Scientist: How does a small helical binder grip a surface where a hydrophobic patch lies among exposed backbone groups and charges of both signs? The target is a MEKHLA domain-containing protein from Pseudomonadota.

Target sequence: MADPVPAQYFEEETAARIALIADSFERLLRRPLVPHGEDMVTALWEAPCAIVAHGIEADPVFFFGNRVALAAFECDAAGFTTMPSRLSAEEMLRDERQSLLDRVTRDDFINDYGGMRVSATGRRFRIDDAVVWNLIDAQGARHGQAATFTV

Starting 69-residue minibinder: MKTQKELLKELQAYYNPFLWAFNVAKVRIQEVLEKGSVSEEDFREVKHALDNVAEWYGKIIETLEKLNQ

A model of the two together, with the target as the first chain:
């Protein structure tokens, strides 16, 4: 039995933020993140890769994690969406961090990000070749940042 | 002015990252105890996890104080 999409993701404002994950990816990376023609929330939830996104607040909190991501981080949607994104990652080396910031500022995405992540139970796991992109609406306003990776 | 329901929701929202940080600290300390020594990297990792625990502990206490009024 497949896990159902968490009901919180279908709330109107949240669903609009989630749809922006796929829209921004396709615009920036010039390929679709998930197949077209489905409810975007369901499509992202069911995608075979991990997909996460956080907002733009000073200490960004996740607002979305799909089924694959939640399994990797060993938590549920309610818990994950209270989680500051910085708690899920080990600290990046200073030079690597600056290079990342420069590229994301210039291009609004990177596609070769890697590092160690930390699950809700303290388990370390590595991600490689992650794609990270800014969530930018049609008016150019930023709404957060998303990542996709294979677990 | 926040309601009691809003403060309880905030309490849950602070407790979850607290629990996450605590679980990380627990595992890092268990690893040190198992190997029987503390490297510089071990110290940094354990301290970082405990600093996160302290940060979210503080938010929890502040929220509880508001609820106790």
């Amino acid at each position: 039995m497949a896990d159902p999409v968490p009901a919180q993701y279908f709330e109107e404002e949240t669903a609009a933020r989630i749809a922006l994950i796929a829209d921004s990816f396709e615009r920036l990376l010039r390929r679709p993140l998930v197949p077209h023609g489905e409810d975007m929330v369901t499509a992202l939830w069911e995608a075979p890769c991990a997909i996460v996104a956080h907002g733009i607040e000073a200490d960004p909190v996740f607002f979305f994690g799909n089924r694959v991501a939640l399994a990797a981080f060993e938590c549920d949607a309610a818990g994950f969406t209270t989680m500051p994104s910085r708690l899920s990652a080990e600290e990046m080396l200073r030079d690597e961090r600056q290079s990342l910031l420069d590229r994301v500022t210039r291009d609004d995405f990177i596609n070769d990000y890697g590092g160690m992540r930390v699950s809700a139970t303290g388990r370390r796991f590595r991600i490689d070749d992650a794609v990270v992109w800014n969530l930018i609406d049609a008016q150019g306003a930023r709404h957060g940042q998303a990542a996709t990776f294979t677990v | 002015m926040k309601t009691q329901k809003e403060l309880l929701k905030e309490l849950q929202a602070y407790y979850n990252p607290f629990l996450w940080a605590f679980n990380v600290a627990k595992v890092r300390i268990q690893e040190v105890l198992e190997k029987g020594s503390v490297s510089e990297e071990d110290f940094r990792e354990v301290k970082h996890a405990l600093d996160n625990v302290a940060e979210w502990y503080g938010k929890i206490i502040e929220t509880l104080e508001k609820l106790n009024q």

Colleague: Every structure here is a computed model, and every binding outcome a prediction drawn from it.

Scientist: Could R28K+E31D+E45I in the binder weaken the interaction?

Colleague: Yes, it likely weakens it greatly. Originally, R28 hydrogen-bonds to the target's G122 backbone and lies against target R124, which forms salt bridges with binder E31 and E45. The candidate changes that whole cluster and has no reliable pose, so no single mutation takes the blame.

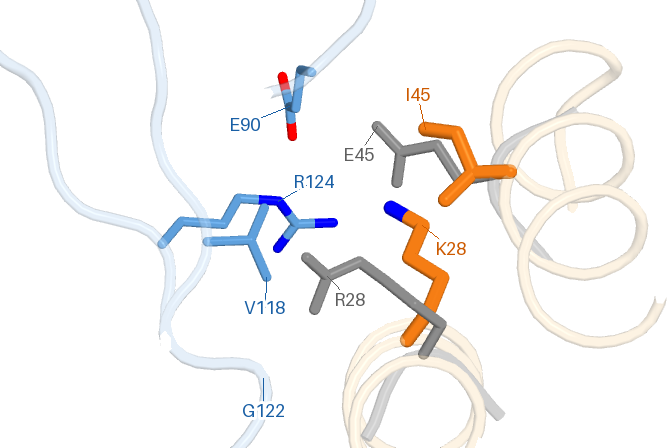
R28K and E45I overlaid on the earlier pose near target G122 and R124, with old side chains gray, new ones orange and target residues blue. Throughout, dashed lines are the polar contacts of just the one model drawn; a bond that most other predictions lack is treated as absent in the text.

Scientist: Is R28L alone predicted to strengthen or weaken binding?

Colleague: To weaken it sharply. Leucine cannot donate arginine's hydrogen bond to the target's G122 backbone, which may be why no convincing complex emerges.

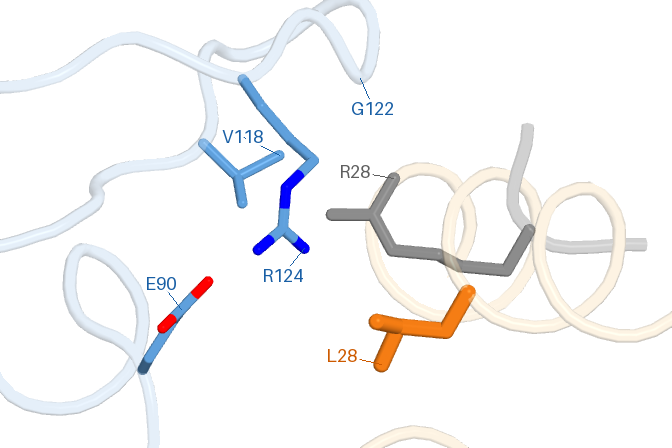
R28L near target V118, G122 and R124.

Scientist: Say whether N52W hurts or helps.

Colleague: It hurts predicted binding. N52, on the binder's second helix, rests against target L87. Tryptophan may be too bulky there, though its placement is uncertain.

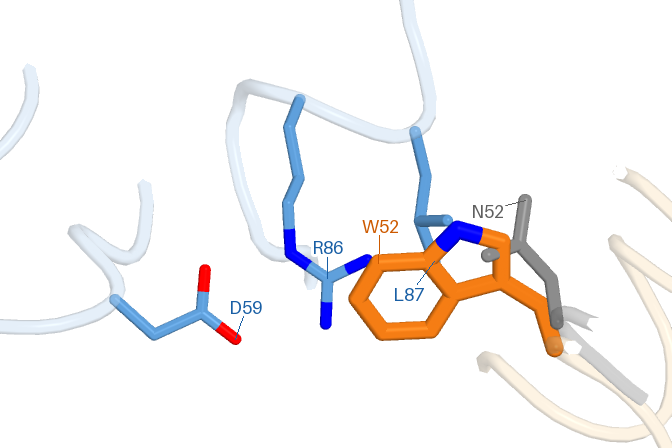
N52W overlaid on the earlier pose near target R86 and L87.

Scientist: Might P17V make this a weaker binder?

Colleague: Stronger, in fact, by prediction, and it becomes the working design. Proline, on the first helix, touches target P84, while valine also reaches T82 and M83 and may fit more snugly. Binder W20 gains target F80 and binder R28 pairs with target E90, although binder N16 loses its hydrogen bond to target T82.

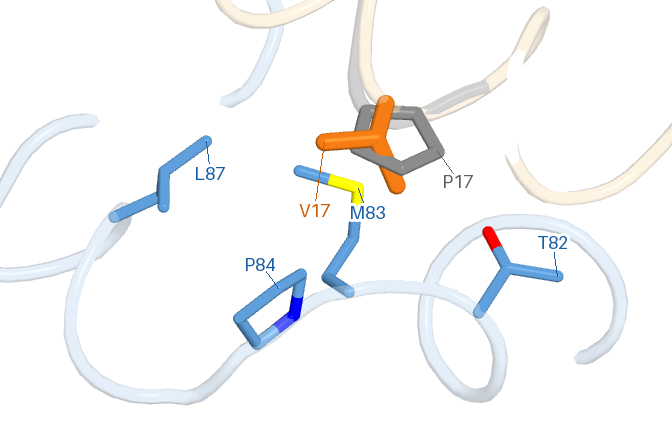
P17V near target T82, M83 and P84.

Scientist: Does A13Q+H48E improve binding, or is it a liability?

Colleague: It's a predicted liability. Glutamine keeps alanine's contact with target T82 and adds a backbone hydrogen bond. But H48's hydrogen bond to target E91 gives way to two neighboring negative charges, which may outweigh that gain. Both interface tryptophans of the binder also lose some packing.

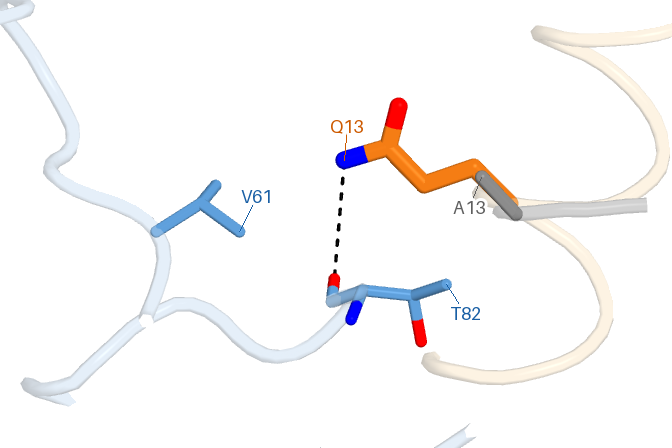
A13Q near target V61 and T82.

Scientist: If N52E+W56F went in, would the complex be more or less stable?

Colleague: Much less stable, as modelled, with no dependable pose. N52 only grazes target R86 and L87, while W56 covers both and P84. The smaller ring may cover less, but its effect cannot be separated from the new charge.

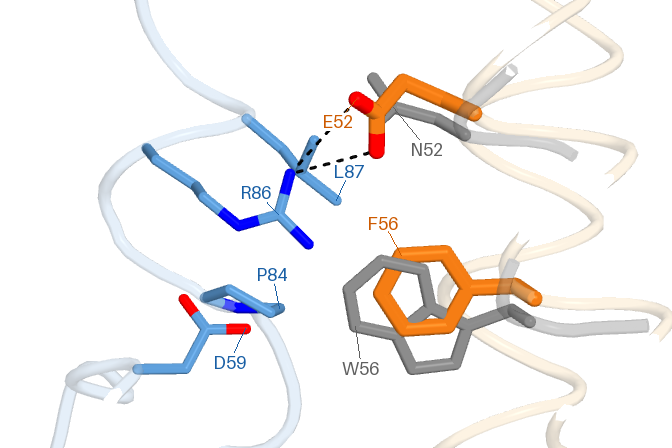
N52E and W56F near target P84, R86 and L87.

Scientist: Could V17M weaken the interaction?

Colleague: Yes, a large loss is expected. Valine sits against target T82, M83 and P84. Methionine's flexible chain may fit that spot poorly, but there are no trustworthy new contacts to confirm it.

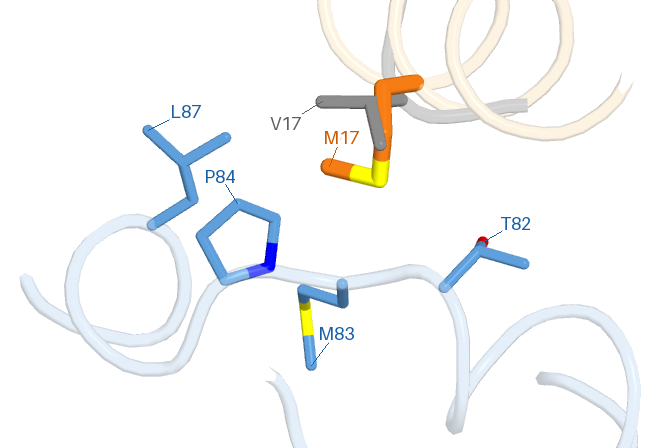
V17M near target T82, M83 and P84.

Scientist: Is R28Q+E45R+E55D predicted to strengthen or weaken binding?

Colleague: To weaken it greatly, leaving the pose unresolved. Binder R28, E45 and E55 form salt bridges with target E90, R124 and R86, respectively. Removing one charge, reversing another and shortening the third side chain plausibly disrupts those pairings.

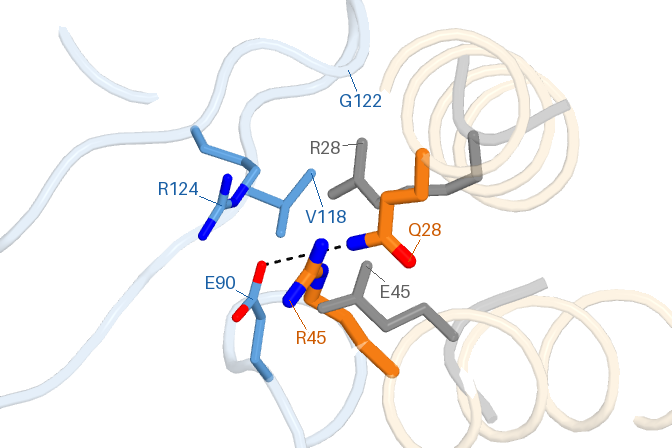
R28Q and E45R near target E90 and R124.

Scientist: Say whether W20I+W56I hurts or helps.

Colleague: It hurts badly in the prediction. W20 nestles among target F73, C75, F80, M83, S119 and A120 and hydrogen-bonds to the S119 backbone, while W56 covers the patch around target L87. Isoleucine has neither the broad ring nor its NH donor, which may explain why no clear binding mode appears.

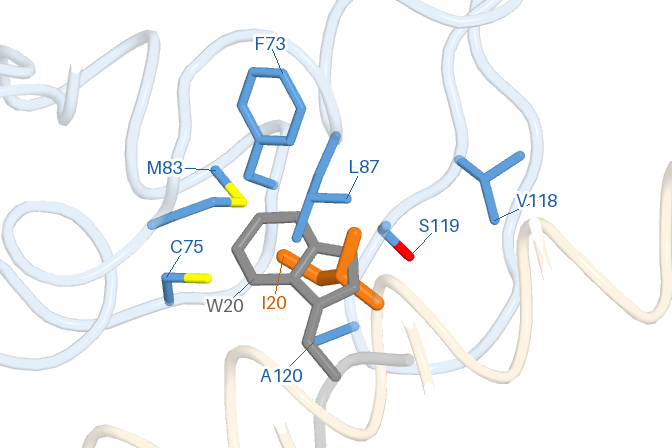
W20I near target F73, M83 and S119.

Scientist: I wonder whether N16Q+E31M makes a weaker binder.

Colleague: Yes, far weaker by prediction, with no credible placement. N16 only brushes target A78, G79 and T82, so losing E31's salt bridge to target R124 is the likelier cause, though this candidate doesn't isolate it.

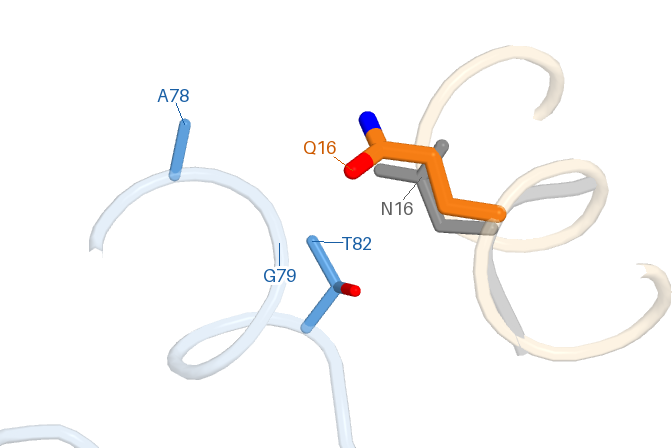
N16Q overlaid on the earlier pose near target A78, G79 and T82.

Scientist: Is W20Y+E55M an improvement or a liability?

Colleague: A major predicted liability. Tyrosine may not reproduce tryptophan's fit around target F73 and M83, and methionine cannot keep the salt bridge to target R86. With the pose uncertain, either could be responsible.

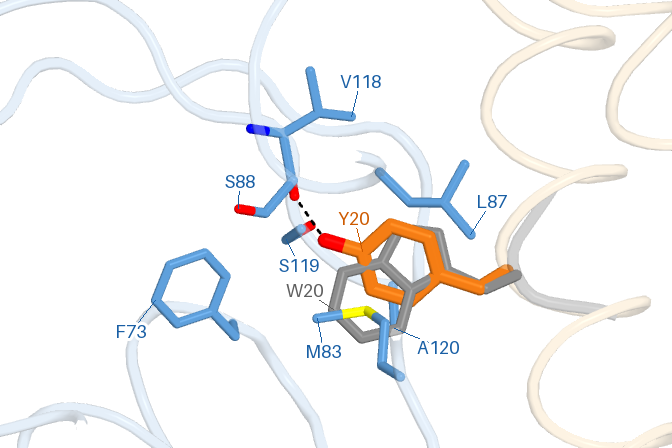
W20Y near target F73, M83 and S119.

Scientist: With A13L+E45L+E55L, would the complex be more or less stable?

Colleague: Far less stable, as computed, and it has no settled geometry. The leucines add bulk beside target T82 and remove the acids paired with target R124 and R86. Hydrophobic surface seems a poor substitute for those charges.

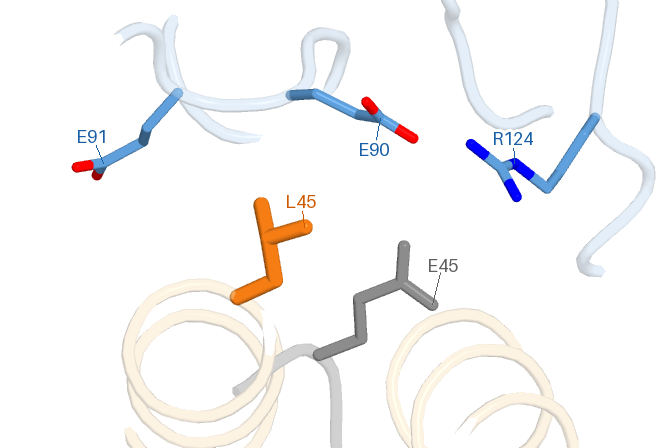
E45L near target E90, E91 and R124.

Scientist: Could V17R+V53T+W56F weaken the interaction?

Colleague: Unlikely; predicted binding stays similar, so the working design is unchanged. Arginine keeps target M83 and P84, reaches L87 and hydrogen-bonds to the T82 backbone. Phenylalanine retains only target L87, and binder position 53 makes no lasting contact either way. Binder N16 regains its hydrogen bond, while W20 loses some packing and R28 its salt bridge, so gains and losses may cancel.

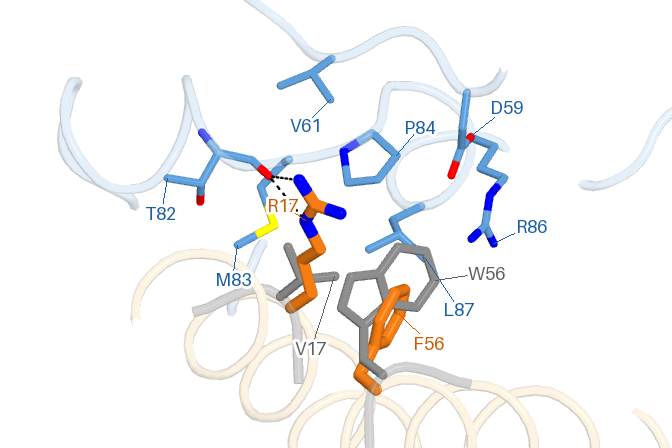
V17R and W56F near target T82, P84 and L87.

Scientist: Is R28S predicted to strengthen or weaken binding?

Colleague: To weaken it greatly, with no reliable pose. Serine is uncharged and probably too short to replace arginine's contacts with target E90, G122 and R124. Since leucine also fails, both reach and polarity seem to matter.

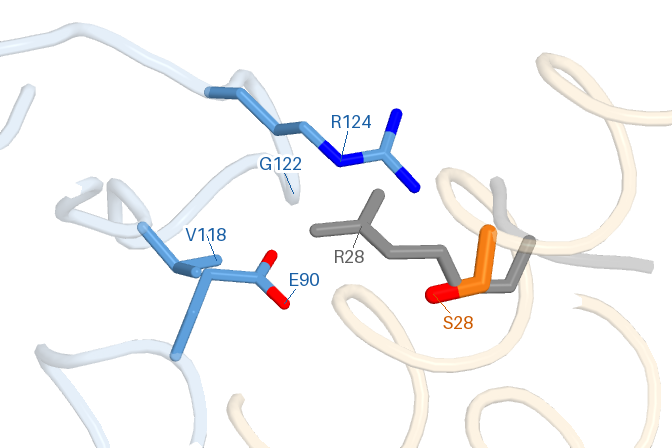
R28S overlaid on the earlier pose near target E90, G122 and R124.

Scientist: Say whether N23F hurts or helps.

Colleague: It is expected to hurt severely. N23 hydrogen-bonds to the target's A120 backbone and leans on T121. Phenylalanine cannot make that bond and may crowd the loop, though its position is unclear.

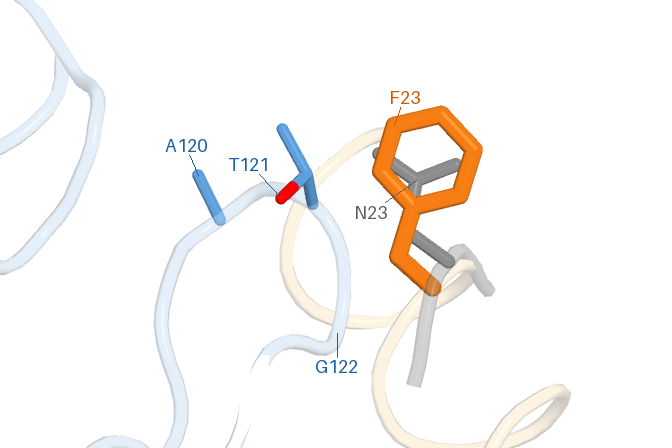
N23F near target A120, T121 and G122.

Scientist: Might A13K+H48D make a weaker binder?

Colleague: Yes, much weaker in the model, which cannot place it confidently. Lysine replaces a small contact with target T82, and aspartate replaces the histidine bonded to target E91. Repulsion from E91 would fit both acids tried at binder position 48, but each comes with a larger residue at 13.

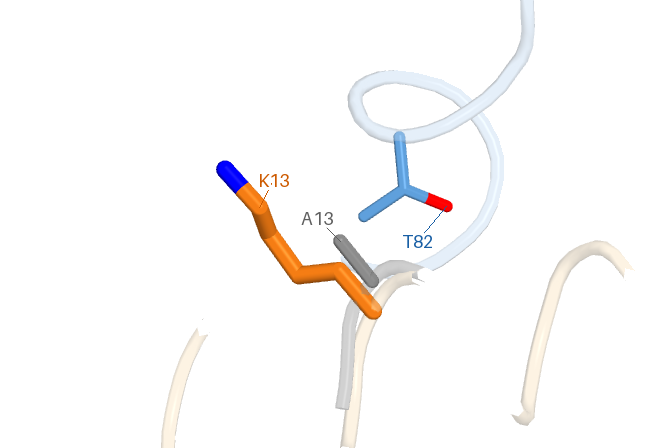
A13K overlaid on the earlier pose near target T82.

Scientist: Does V17R+V27A+W56F improve binding, or is it a liability?

Colleague: It improves predicted binding and becomes the working design. R17 again bonds to the target's T82 backbone and reaches L87, F56 keeps only target L87, and binder N16 regains its bond to target T82. Binder W20 loses target F80, and binder R28 loses target E90.

The earlier candidate with V17R+W56F has V53T instead of V27A, so the advantage may come from alanine at 27, from keeping V53, or both. Valine and alanine at 27 both touch target G122, so that contact doesn't settle it.

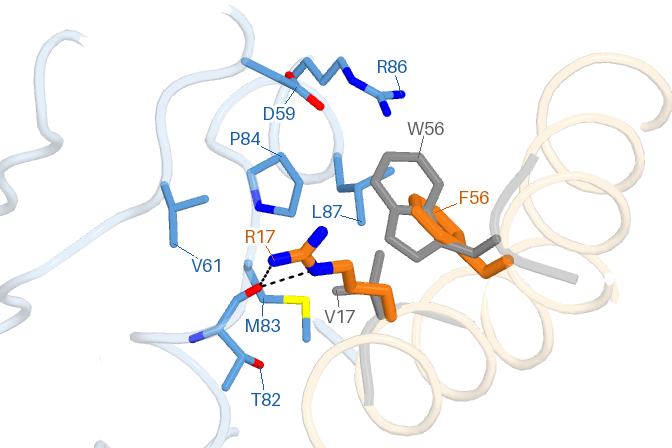
V17R and W56F near target T82, M83, P84 and L87.

Scientist: If R28L+E55I+F56Y went in, would the complex be more or less stable?

Colleague: Much less stable, by prediction. Tyrosine trades packing on target L87 for a hydrogen bond to R86, and binder N52 gains contacts with both. But L28 and I55 no longer engage the target, and binder E45 loses its salt bridge to target R124. The new contacts apparently cannot offset these losses.

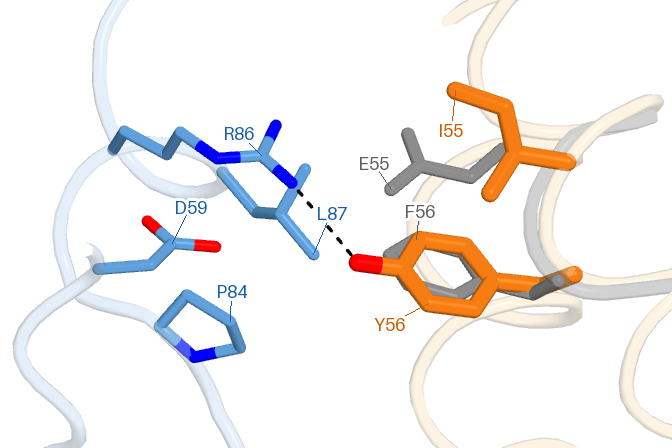
F56Y and E55I near target R86 and L87.

Scientist: Could A21T+Q30N weaken the interaction?

Colleague: Unlikely; it is predicted to strengthen it, and both mutations are kept. A21 has no stable contact, whereas threonine reaches target L87. Binder position 30 has none before or after, so the added packing is the likelier explanation, although neither mutation is tried alone.

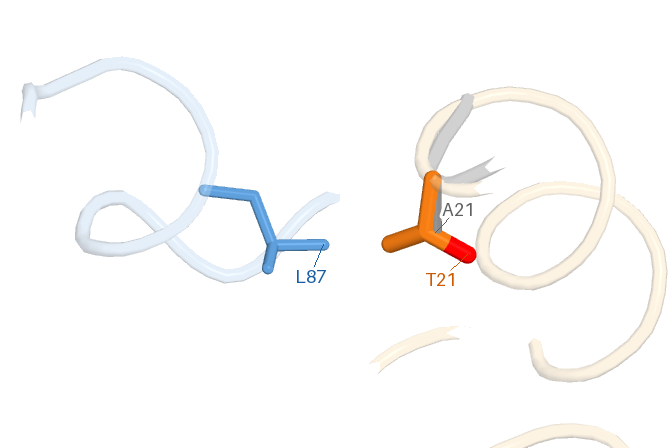
A21T beside target L87.

Scientist: Which design is best overall?

Colleague: That one, carrying P17R+A21T+V27A+Q30N+W56F relative to the start. Its predicted binding is far better, and its interface is modelled with confidence.

Final sequence: MKTQKELLKELQAYYNRFLWTFNVAKARINEVLEKGSVSEEDFREVKHALDNVAEFYGKIIETLEKLNQ

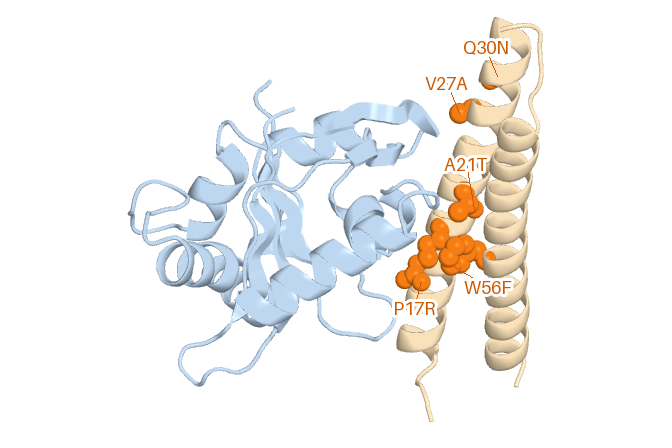
The final complex, with the target pale blue, the binder pale orange and side chains that differ from the start as orange spheres.

Scientist: So what does this target want from a binder?

Colleague: The predictions favor a first helix that sets tryptophan at 20 against target F73, C75 and M83, with valine at 24 on target V118. Around them, they favor hydrogen bonds to the target's backbone, from binder R17 to T82, N23 to A120 and R28 to G122. Single mutations support N23 and R28 directly, while the case for W20 rests on its contacts and on combined mutations.

The best design also has small residues at 13 and 27, with T21 and F56 meeting target L87. Its glutamates at 31 and 45 pair with target R124, and the one at 55 with target R86. Position 17 takes valine, or arginine alongside other mutations.

The predictions disfavor methionine at 17, phenylalanine at 23, tryptophan at 52 and every replacement tried for R28. Less directly, they argue against shrinking W20, placing an acid at 48 beside target E91, or trading the interface salt bridges for hydrophobic side chains.